User: What surface does this 88-residue minibinder cover on its target, the ferredoxin subunit of anthranilate 1,2-dioxygenase from Pseudomonadota?

Target: MSRDVICQVDDLAPGEPLKIEIGGRELAVFRVADEVYVIDDQCTHGPGSLSEGELDGYVIECDFHQGGFDIRTGEAVIPPCMVPVRTYAVELVDGAVIVDFDQAAVACANKVRAEAGA

Starting binder: SRILRKYFLRLKELIEESPYKEKILKLYKEAEKKIDFDKFSFESQMEIFILIGDVIKILRKSEDPDDKKLLKRVKEFRAEYNEEMKNQ

Predicted starting complex, target first:
């Protein structure tokens, strides 16, 4: 099935990432206030696990070299992370966190040496 | 590059405040060997980011309250460096 319940909102403490393994995928799940975001757990820079990292606002820092991604977009925003991470569309239904695995997205890569928005 | 050397030296000043400074200075000196300060390059920019990240990792594990305060300052330094690199 392309849509699946991956966890309950009550499984998520604000600011504490949760790792979910489902259907051969490893996902990092984040709660910020009443918002829920889901991305791939594997850091694109190295062997780091994003659910094992530190969340600061909307930025998750990988536990390997402390590079970072915006959990809303998957964009790499703190080098040495340069390659975006896959995001998943999330729906909340009666406290269930539902992911549509056909609605995954990968943002364009940001490059540190090029000025963003120039 | 004068900008890379400026930030690299400022990072040294920050790490001198830590009781872990011997461990951190070893990492600092290893990074220095990999950086070409005469050439503004992607590789040299990344080596500084990697060093900052490794410092943050060490400070996060510290129970010393001065290191917890220093952690905030190093993260602010990283944000400043990141913004500067975007403007280059």
């Amino acid at each position: 099935m392309s849509r699946d319940v991956i966890c309950q909102v009550d499984d998520l403490a604000p600011g504490e990432p949760l790792k979910i393994e489902i259907g051969g995928r490893e996902l990092a799940v984040f709660r910020v206030a009443d918002e829920v975001y889901v991305i791939d757990d594997q850091c694109t820079h190295g062997p780091g696990s994003l659910s094992e990292g530190e969340l600061d606002g909307y930025v998750i820092e990988c536990d390997f070299h402390q590079g970072g991604f915006d959990i809303r977009t998957g964009e790499a925003v703190i080098p040495p992370c340069m390659v975006p991470v896959r995001t998943y569309a999330v729906e909340l239904v009666d406290g269930a966190v539902i992911v549509d695995f056909d609605q995954a997205a990968v943002a364009c890569a940001n490059k540190v040496r090029a000025e963003a928005g120039a | 590059s004068r900008i890379l050397r400026k930030y690299f030296l400022r990072l040294k000043e920050l790490i001198e405040e830590s009781p872990y400074k011997e461990k951190i200075l070893k990492l600092y000196k290893e990074a220095e060997k990999k950086i070409d300060f005469d050439k503004f390059s992607f590789e040299s920019q990344m080596e500084i980011f990697i060093l900052i990240g490794d410092v943050i990792k060490i400070l996060r594990k510290s129970e010393d309250p001065d290191d917890k305060k220093l952690l905030k300052r190093v993260k602010e330094f990283r944000a400043e460096y990141n913004e500067e690199m975007k403007n280059q």

Expert: Its third and fourth helices cover a nonpolar stretch of the target (Ile78, Pro79, Pro80, Met82), a loop bearing His65 and Gln66, and the acidic strand residues Glu54, Asp56 and Glu61. All structures and binding changes described here are computed, not measured.

User: Assume the binder takes aspartate 54 to threonine, lysine 57 to histidine and lysine 86 to isoleucine. Is binding predicted to drop?

Expert: Yes, it is predicted to drop. Thr54 loses the hydrogen bond that aspartate makes to target His65, a plausible cause. His57 still rests against target Gln66, and position 86 has no lasting contact either way.

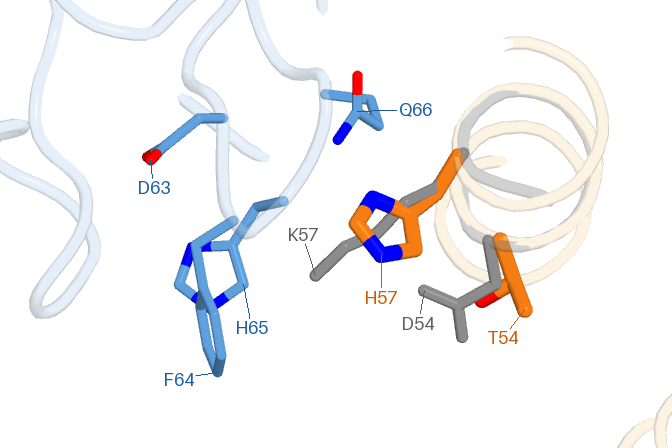
Lysine 57 to histidine and aspartate 54 to threonine (old side chains gray, new orange), with target His65 and Gln66 (blue). These views use one predicted model apiece and draw its polar contacts as dashes; only those that persist from model to model count as bonds in the text.

User: Do phenylalanine 49 to arginine, isoleucine 56 to alanine and asparagine 82 to alanine bring stronger binding than the start?

Expert: No, predicted binding weakens greatly, and no reliable complex emerges. The original residues touch target Pro79, Gln66 and the Val77 backbone, respectively. Putting charge beside a proline while shortening the other side chains probably removes too much support.

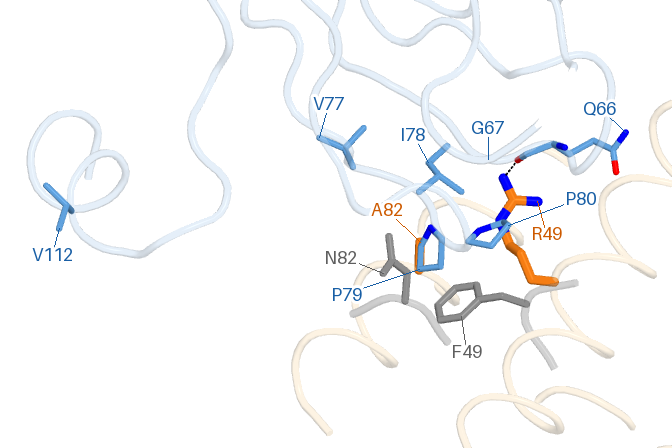
Phenylalanine 49 to arginine and asparagine 82 to alanine, with target Val77 and Pro79.

User: Is the variant with phenylalanine 49 to glutamate, asparagine 87 to glutamine and glutamine 88 to serine a stronger binder?

Expert: No, it is predicted to be far weaker, with uncertain placement. Of the original residues, only Phe49 holds a target contact, so a carboxylate probably substitutes poorly for its ring against target Pro79.

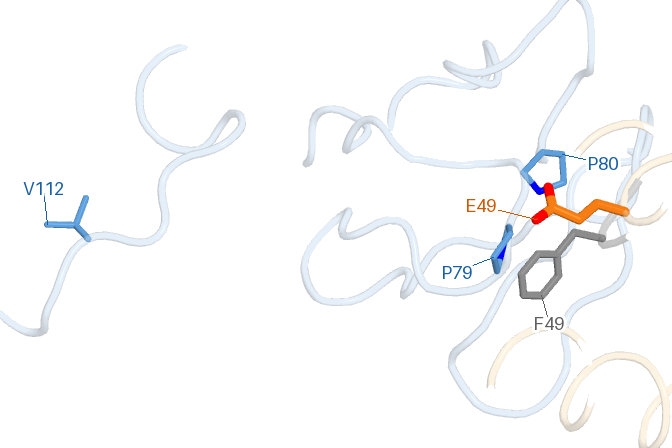
Phenylalanine 49 to glutamate, with target Pro79 and Pro80.

User: Is binding lower or higher after lysine 57 to leucine and arginine 78 to glutamate?

Expert: Much lower, by prediction, with no dependable arrangement. The binder's Arg78 forms a salt bridge with target Glu61, hydrogen-bonds to the Gln66 backbone and leans on Ile78. Glutamate there would probably repel Glu61, although losing Lys57 beside target Gln66 may also matter.

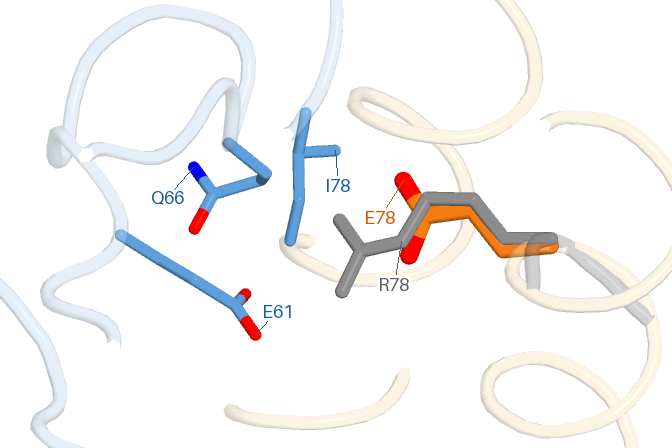
Arginine 78 to glutamate, overlaid on the earlier pose, with target Glu61, Gln66 and Ile78.

User: Could phenylalanine 42 to glutamate, glutamine 45 to phenylalanine and isoleucine 50 to leucine boost affinity?

Expert: No, they reduce predicted binding. Position 42 lets go of target Met82, while Phe45 finds no partner. Leu50 keeps target His65 but loses Pro80, and the binder's Asp54 no longer bonds to His65. Any of these losses could contribute.

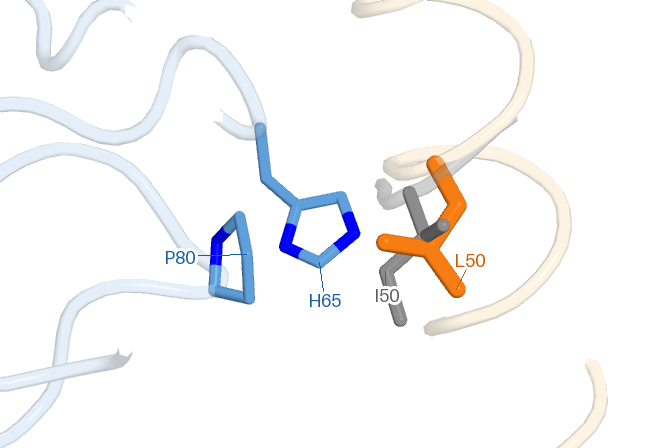
Isoleucine 50 to leucine, with target His65 and Pro80.

User: With leucine 51 to valine, arginine 60 to tyrosine and asparagine 82 to leucine, is the binder stronger or weaker than the start?

Expert: Stronger, in the prediction. Tyr60 gives up arginine's salt bridge to target Glu61 and hydrogen bond to Gln66, but lies across Glu54, Glu61 and Gln66 and hydrogen-bonds to Glu61. Leu82 trades a bond to the target's Val77 backbone for nonpolar contact with Pro79. Val51 makes no steady contact, so broader packing by the other replacements may explain the gain. This becomes the working design.

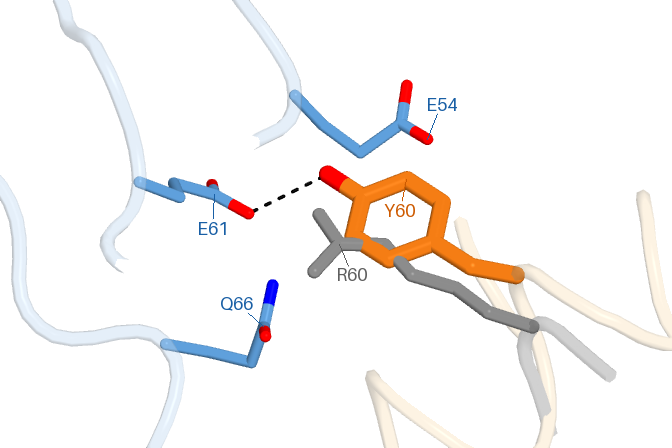
Arginine 60 to tyrosine, with target Glu54, Glu61 and Gln66.

User: Assume methionine 46 to glutamine, aspartate 54 to proline and isoleucine 56 to phenylalanine are added. Is binding predicted to drop?

Expert: Yes, a steep drop is predicted, and the complex is uncertain. Met46 covers target Pro79 and Pro80, which polar glutamine probably suits less. Proline may disturb the helix and cannot reproduce aspartate's bond to target His65, while Phe56 could crowd target Gln66.

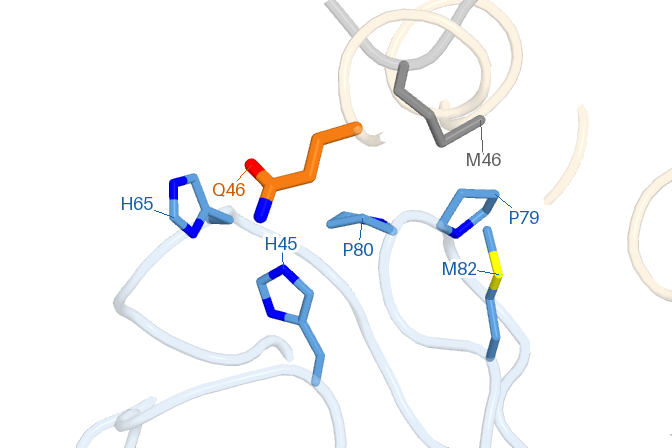
Methionine 46 to glutamine, with target Pro79 and Pro80.

User: Do isoleucine 50 to tryptophan and leucine 82 to isoleucine give stronger binding than the working design?

Expert: No, modelled binding weakens sharply. Ile82 touches target Ile78 as well as Pro79, but Trp50 keeps only Pro80 and loses His65. The binder's Asp54, Lys57 and Tyr60 also lose contacts with target His65, Asp63 and Gln66, respectively, suggesting that the bulky indole pushes that loop away.

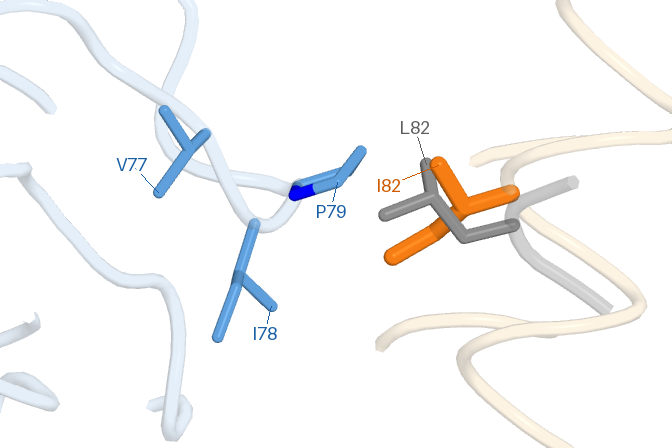
Leucine 82 to isoleucine, with target Ile78 and Pro79.

User: Do methionine 46 to phenylalanine, phenylalanine 49 to methionine and tyrosine 60 to arginine make a stronger binder?

Expert: No, a far weaker one is predicted. Phe46 reaches target Pro80 but loses Pro79, which Met49 still touches. Arg60 forms salt bridges with target Glu54 and Glu61 and bonds to Gln66, yet lacks tyrosine's broad packing. Close fit may matter more here than added charge pairing.

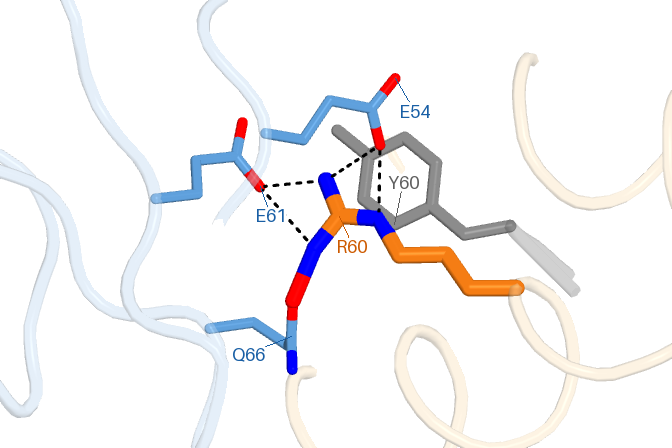
Tyrosine 60 to arginine, with target Glu54, Glu61 and Gln66.

User: Is binding lower or higher after phenylalanine 49 to glutamate, glycine 53 to aspartate and valine 55 to phenylalanine?

Expert: Far lower, as computed, without a trustworthy placement. The ring against target Pro79 is gone again. Gly53 only grazes target His65 and Gln66, where aspartate may lack room, while Val55 has no regular target contact to lose.

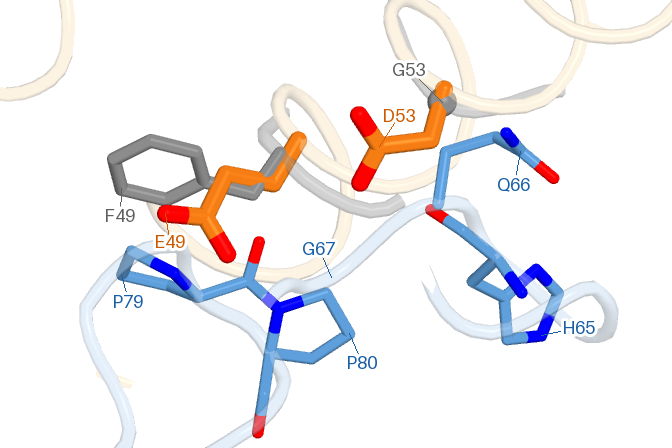
Glycine 53 to aspartate and phenylalanine 49 to glutamate, overlaid on the earlier pose, with target His65, Gln66 and Pro79.

User: Could phenylalanine 42 to serine and lysine 57 to glutamate boost affinity?

Expert: No, expected binding falls greatly, and the binder's position is unresolved. In the working design, Lys57 donates a hydrogen bond to the backbone of target Asp63. Glutamate cannot do that and may be repelled, while serine removes the ring touching target Met82.

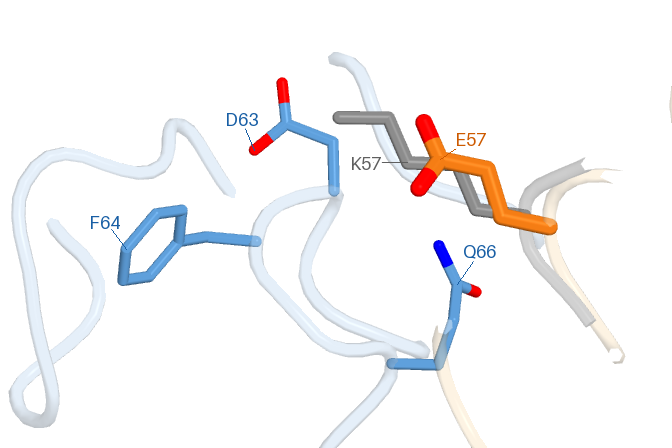
Lysine 57 to glutamate, with target Asp63 and Gln66.

User: With phenylalanine 49 to isoleucine, glycine 53 to alanine and leucine 82 to isoleucine, is the binder stronger or weaker?

Expert: Much weaker, by prediction, with no convincing complex to explain why. Phe49 and Leu82 both meet target Pro79. The replacements are all nonpolar, so shape may be the problem, including alanine's extra methyl near target His65 and Gln66.

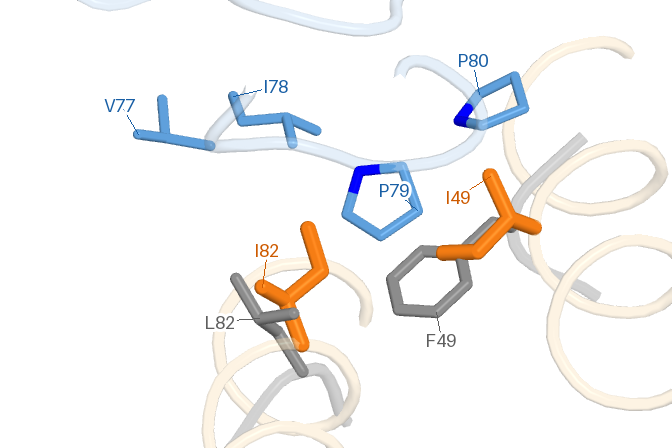
Phenylalanine 49 and leucine 82 each to isoleucine, with target Ile78 and Pro79.

User: Assume a step brings phenylalanine 42 to tryptophan, phenylalanine 49 to isoleucine and arginine 78 to lysine. Is binding predicted to drop?

Expert: Yes, the predicted drop is large, and the docking is doubtful. Lysine keeps the charge but may not span target Glu61 and the Gln66 backbone as arginine does. The rings facing target Met82 and Pro79 change too, so the cause is not isolated.

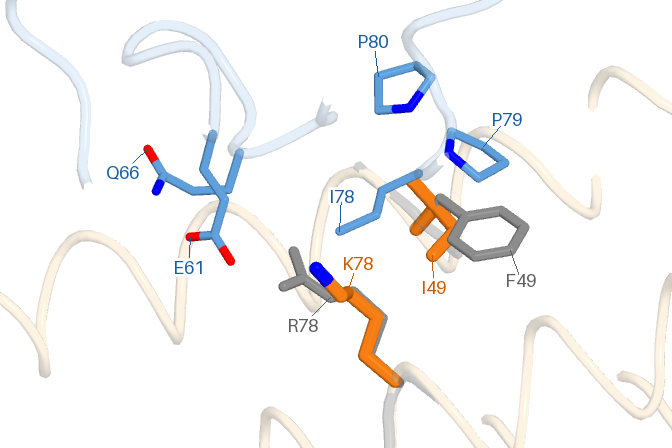
Arginine 78 to lysine and phenylalanine 49 to isoleucine, overlaid on the earlier pose, with target Glu61, Gln66 and Pro79.

User: Do isoleucine 50 to valine, lysine 57 to methionine and arginine 78 to phenylalanine strengthen binding?

Expert: No, computed binding weakens severely, leaving the new contacts unknown. Methionine and phenylalanine cannot supply the old polar links to target Asp63, Glu61 and Gln66, and valine offers less surface to His65 and Pro80.

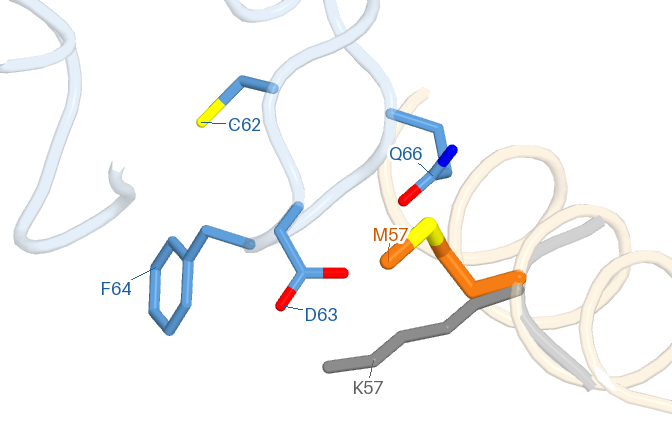
Lysine 57 to methionine, overlaid on the earlier pose, with target Asp63 and Gln66.

User: Is the variant with glycine 53 to lysine, tyrosine 60 to tryptophan and arginine 78 to glutamine stronger?

Expert: No, it is modelled as far weaker and cannot be placed reliably. Target Glu61 loses both tyrosine's hydroxyl and arginine's charge as partners, and a long side chain at 53 may collide with the target's His65 loop.

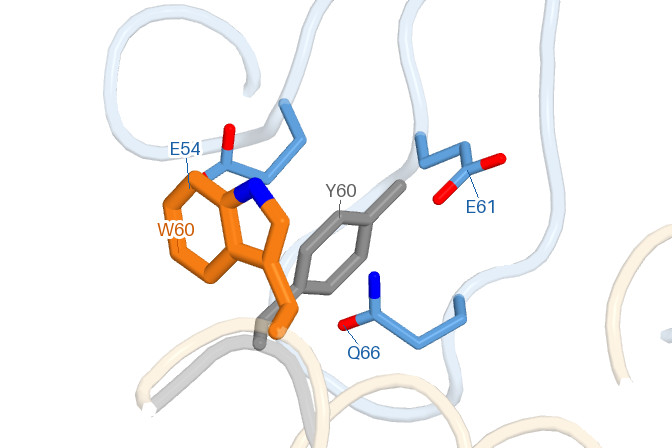
Tyrosine 60 to tryptophan, overlaid on the earlier pose, with target Glu54, Glu61 and Gln66.

User: Is binding lower or higher after phenylalanine 42 to glutamate and phenylalanine 49 to methionine?

Expert: Lower, in the prediction. Glu42 loses target Met82 without gaining another partner. Met49 retains target Pro79, though a flexible chain may cover proline less well than a flat ring does.

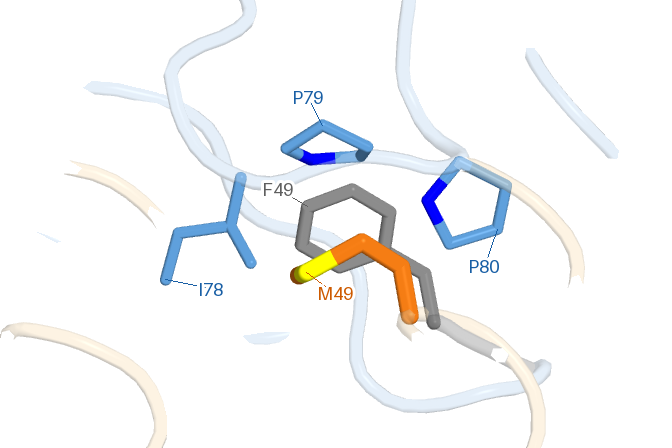
Phenylalanine 49 to methionine, with target Ile78, Pro79 and Pro80.

User: Could arginine 2 to asparagine, isoleucine 24 to methionine and isoleucine 50 to methionine boost affinity?

Expert: Yes, they boost predicted binding, and all join the working design. Met50 keeps both target His65 and Pro80, while the binder's Lys57 exchanges its backbone bond to target Asp63 for a salt bridge. Unbranched methionine may fit better, but positions 2 and 24, though outside the interface, could contribute.

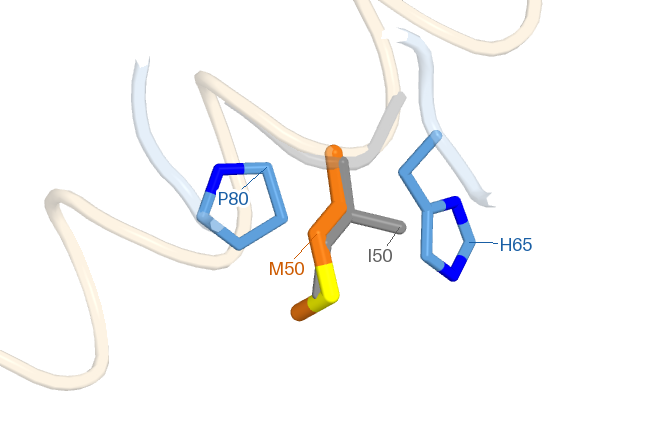
Isoleucine 50 to methionine, with target His65 and Pro80.

User: With phenylalanine 40 to leucine and phenylalanine 42 to glutamate, is the binder stronger or weaker than that working design?

Expert: Stronger, as modelled, and both replacements are kept. Position 42 moves from target Met82 to Gly117, and position 40 has no steady target contact before or after. These contacts do not explain the gain, and Glu42 also appears in steps that fare worse.

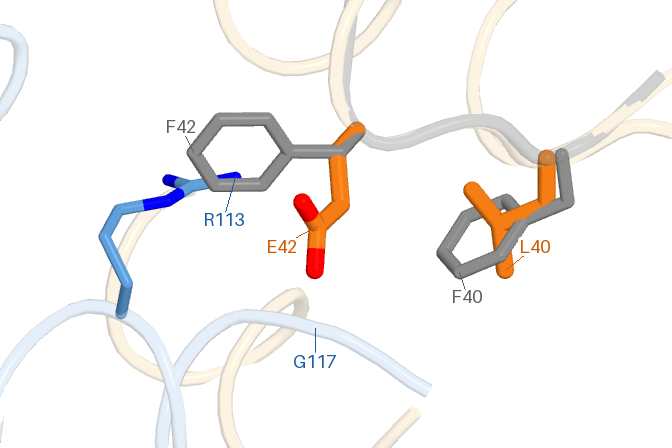
Phenylalanine 42 to glutamate and phenylalanine 40 to leucine, with the old binder overlaid on the new pose, near target Arg113 and Gly117.

User: Which design is best overall?

Expert: That one, which is predicted to bind far better than the start and has a confidently modelled interface. It carries Asn2, Met24, Leu40, Glu42, Met50, Val51, Tyr60 and Leu82.

Final binder: SNILRKYFLRLKELIEESPYKEKMLKLYKEAEKKIDFDKLSEESQMEIFMVIGDVIKILYKSEDPDDKKLLKRVKEFRAEYLEEMKNQ

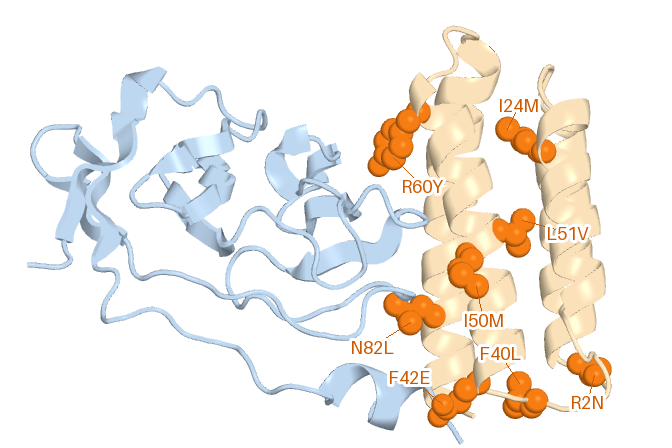
The final complex, with the target pale blue, the binder pale orange and side chains that differ from the start as orange spheres.

User: What does this target want from a binder?

Expert: Since the replacements come in groups, individual preferences are inferences. The predictions favor well-fitted nonpolar side chains around target Pro79 and Pro80, supplied by the binder's Met46, Phe49, Met50 and Leu82. Along the target's Asp63, His65 and Gln66, they favor tiny Gly53, hydrogen-bonding Asp54, aliphatic Ile56 and positive Lys57. Facing the acidic strands, they favor the ring and hydroxyl of Tyr60 and the charge and reach of Arg78. The binder's Lys75 pairs with target Asp56 and Glu61 but is untested, and the choice at 42 seems to depend on context.

The predictions argue against replacing Phe49 or Arg78, even with similar residues, adding a side chain at 53, putting a bulky ring at 50, or giving up the polar partners at 54 and 57.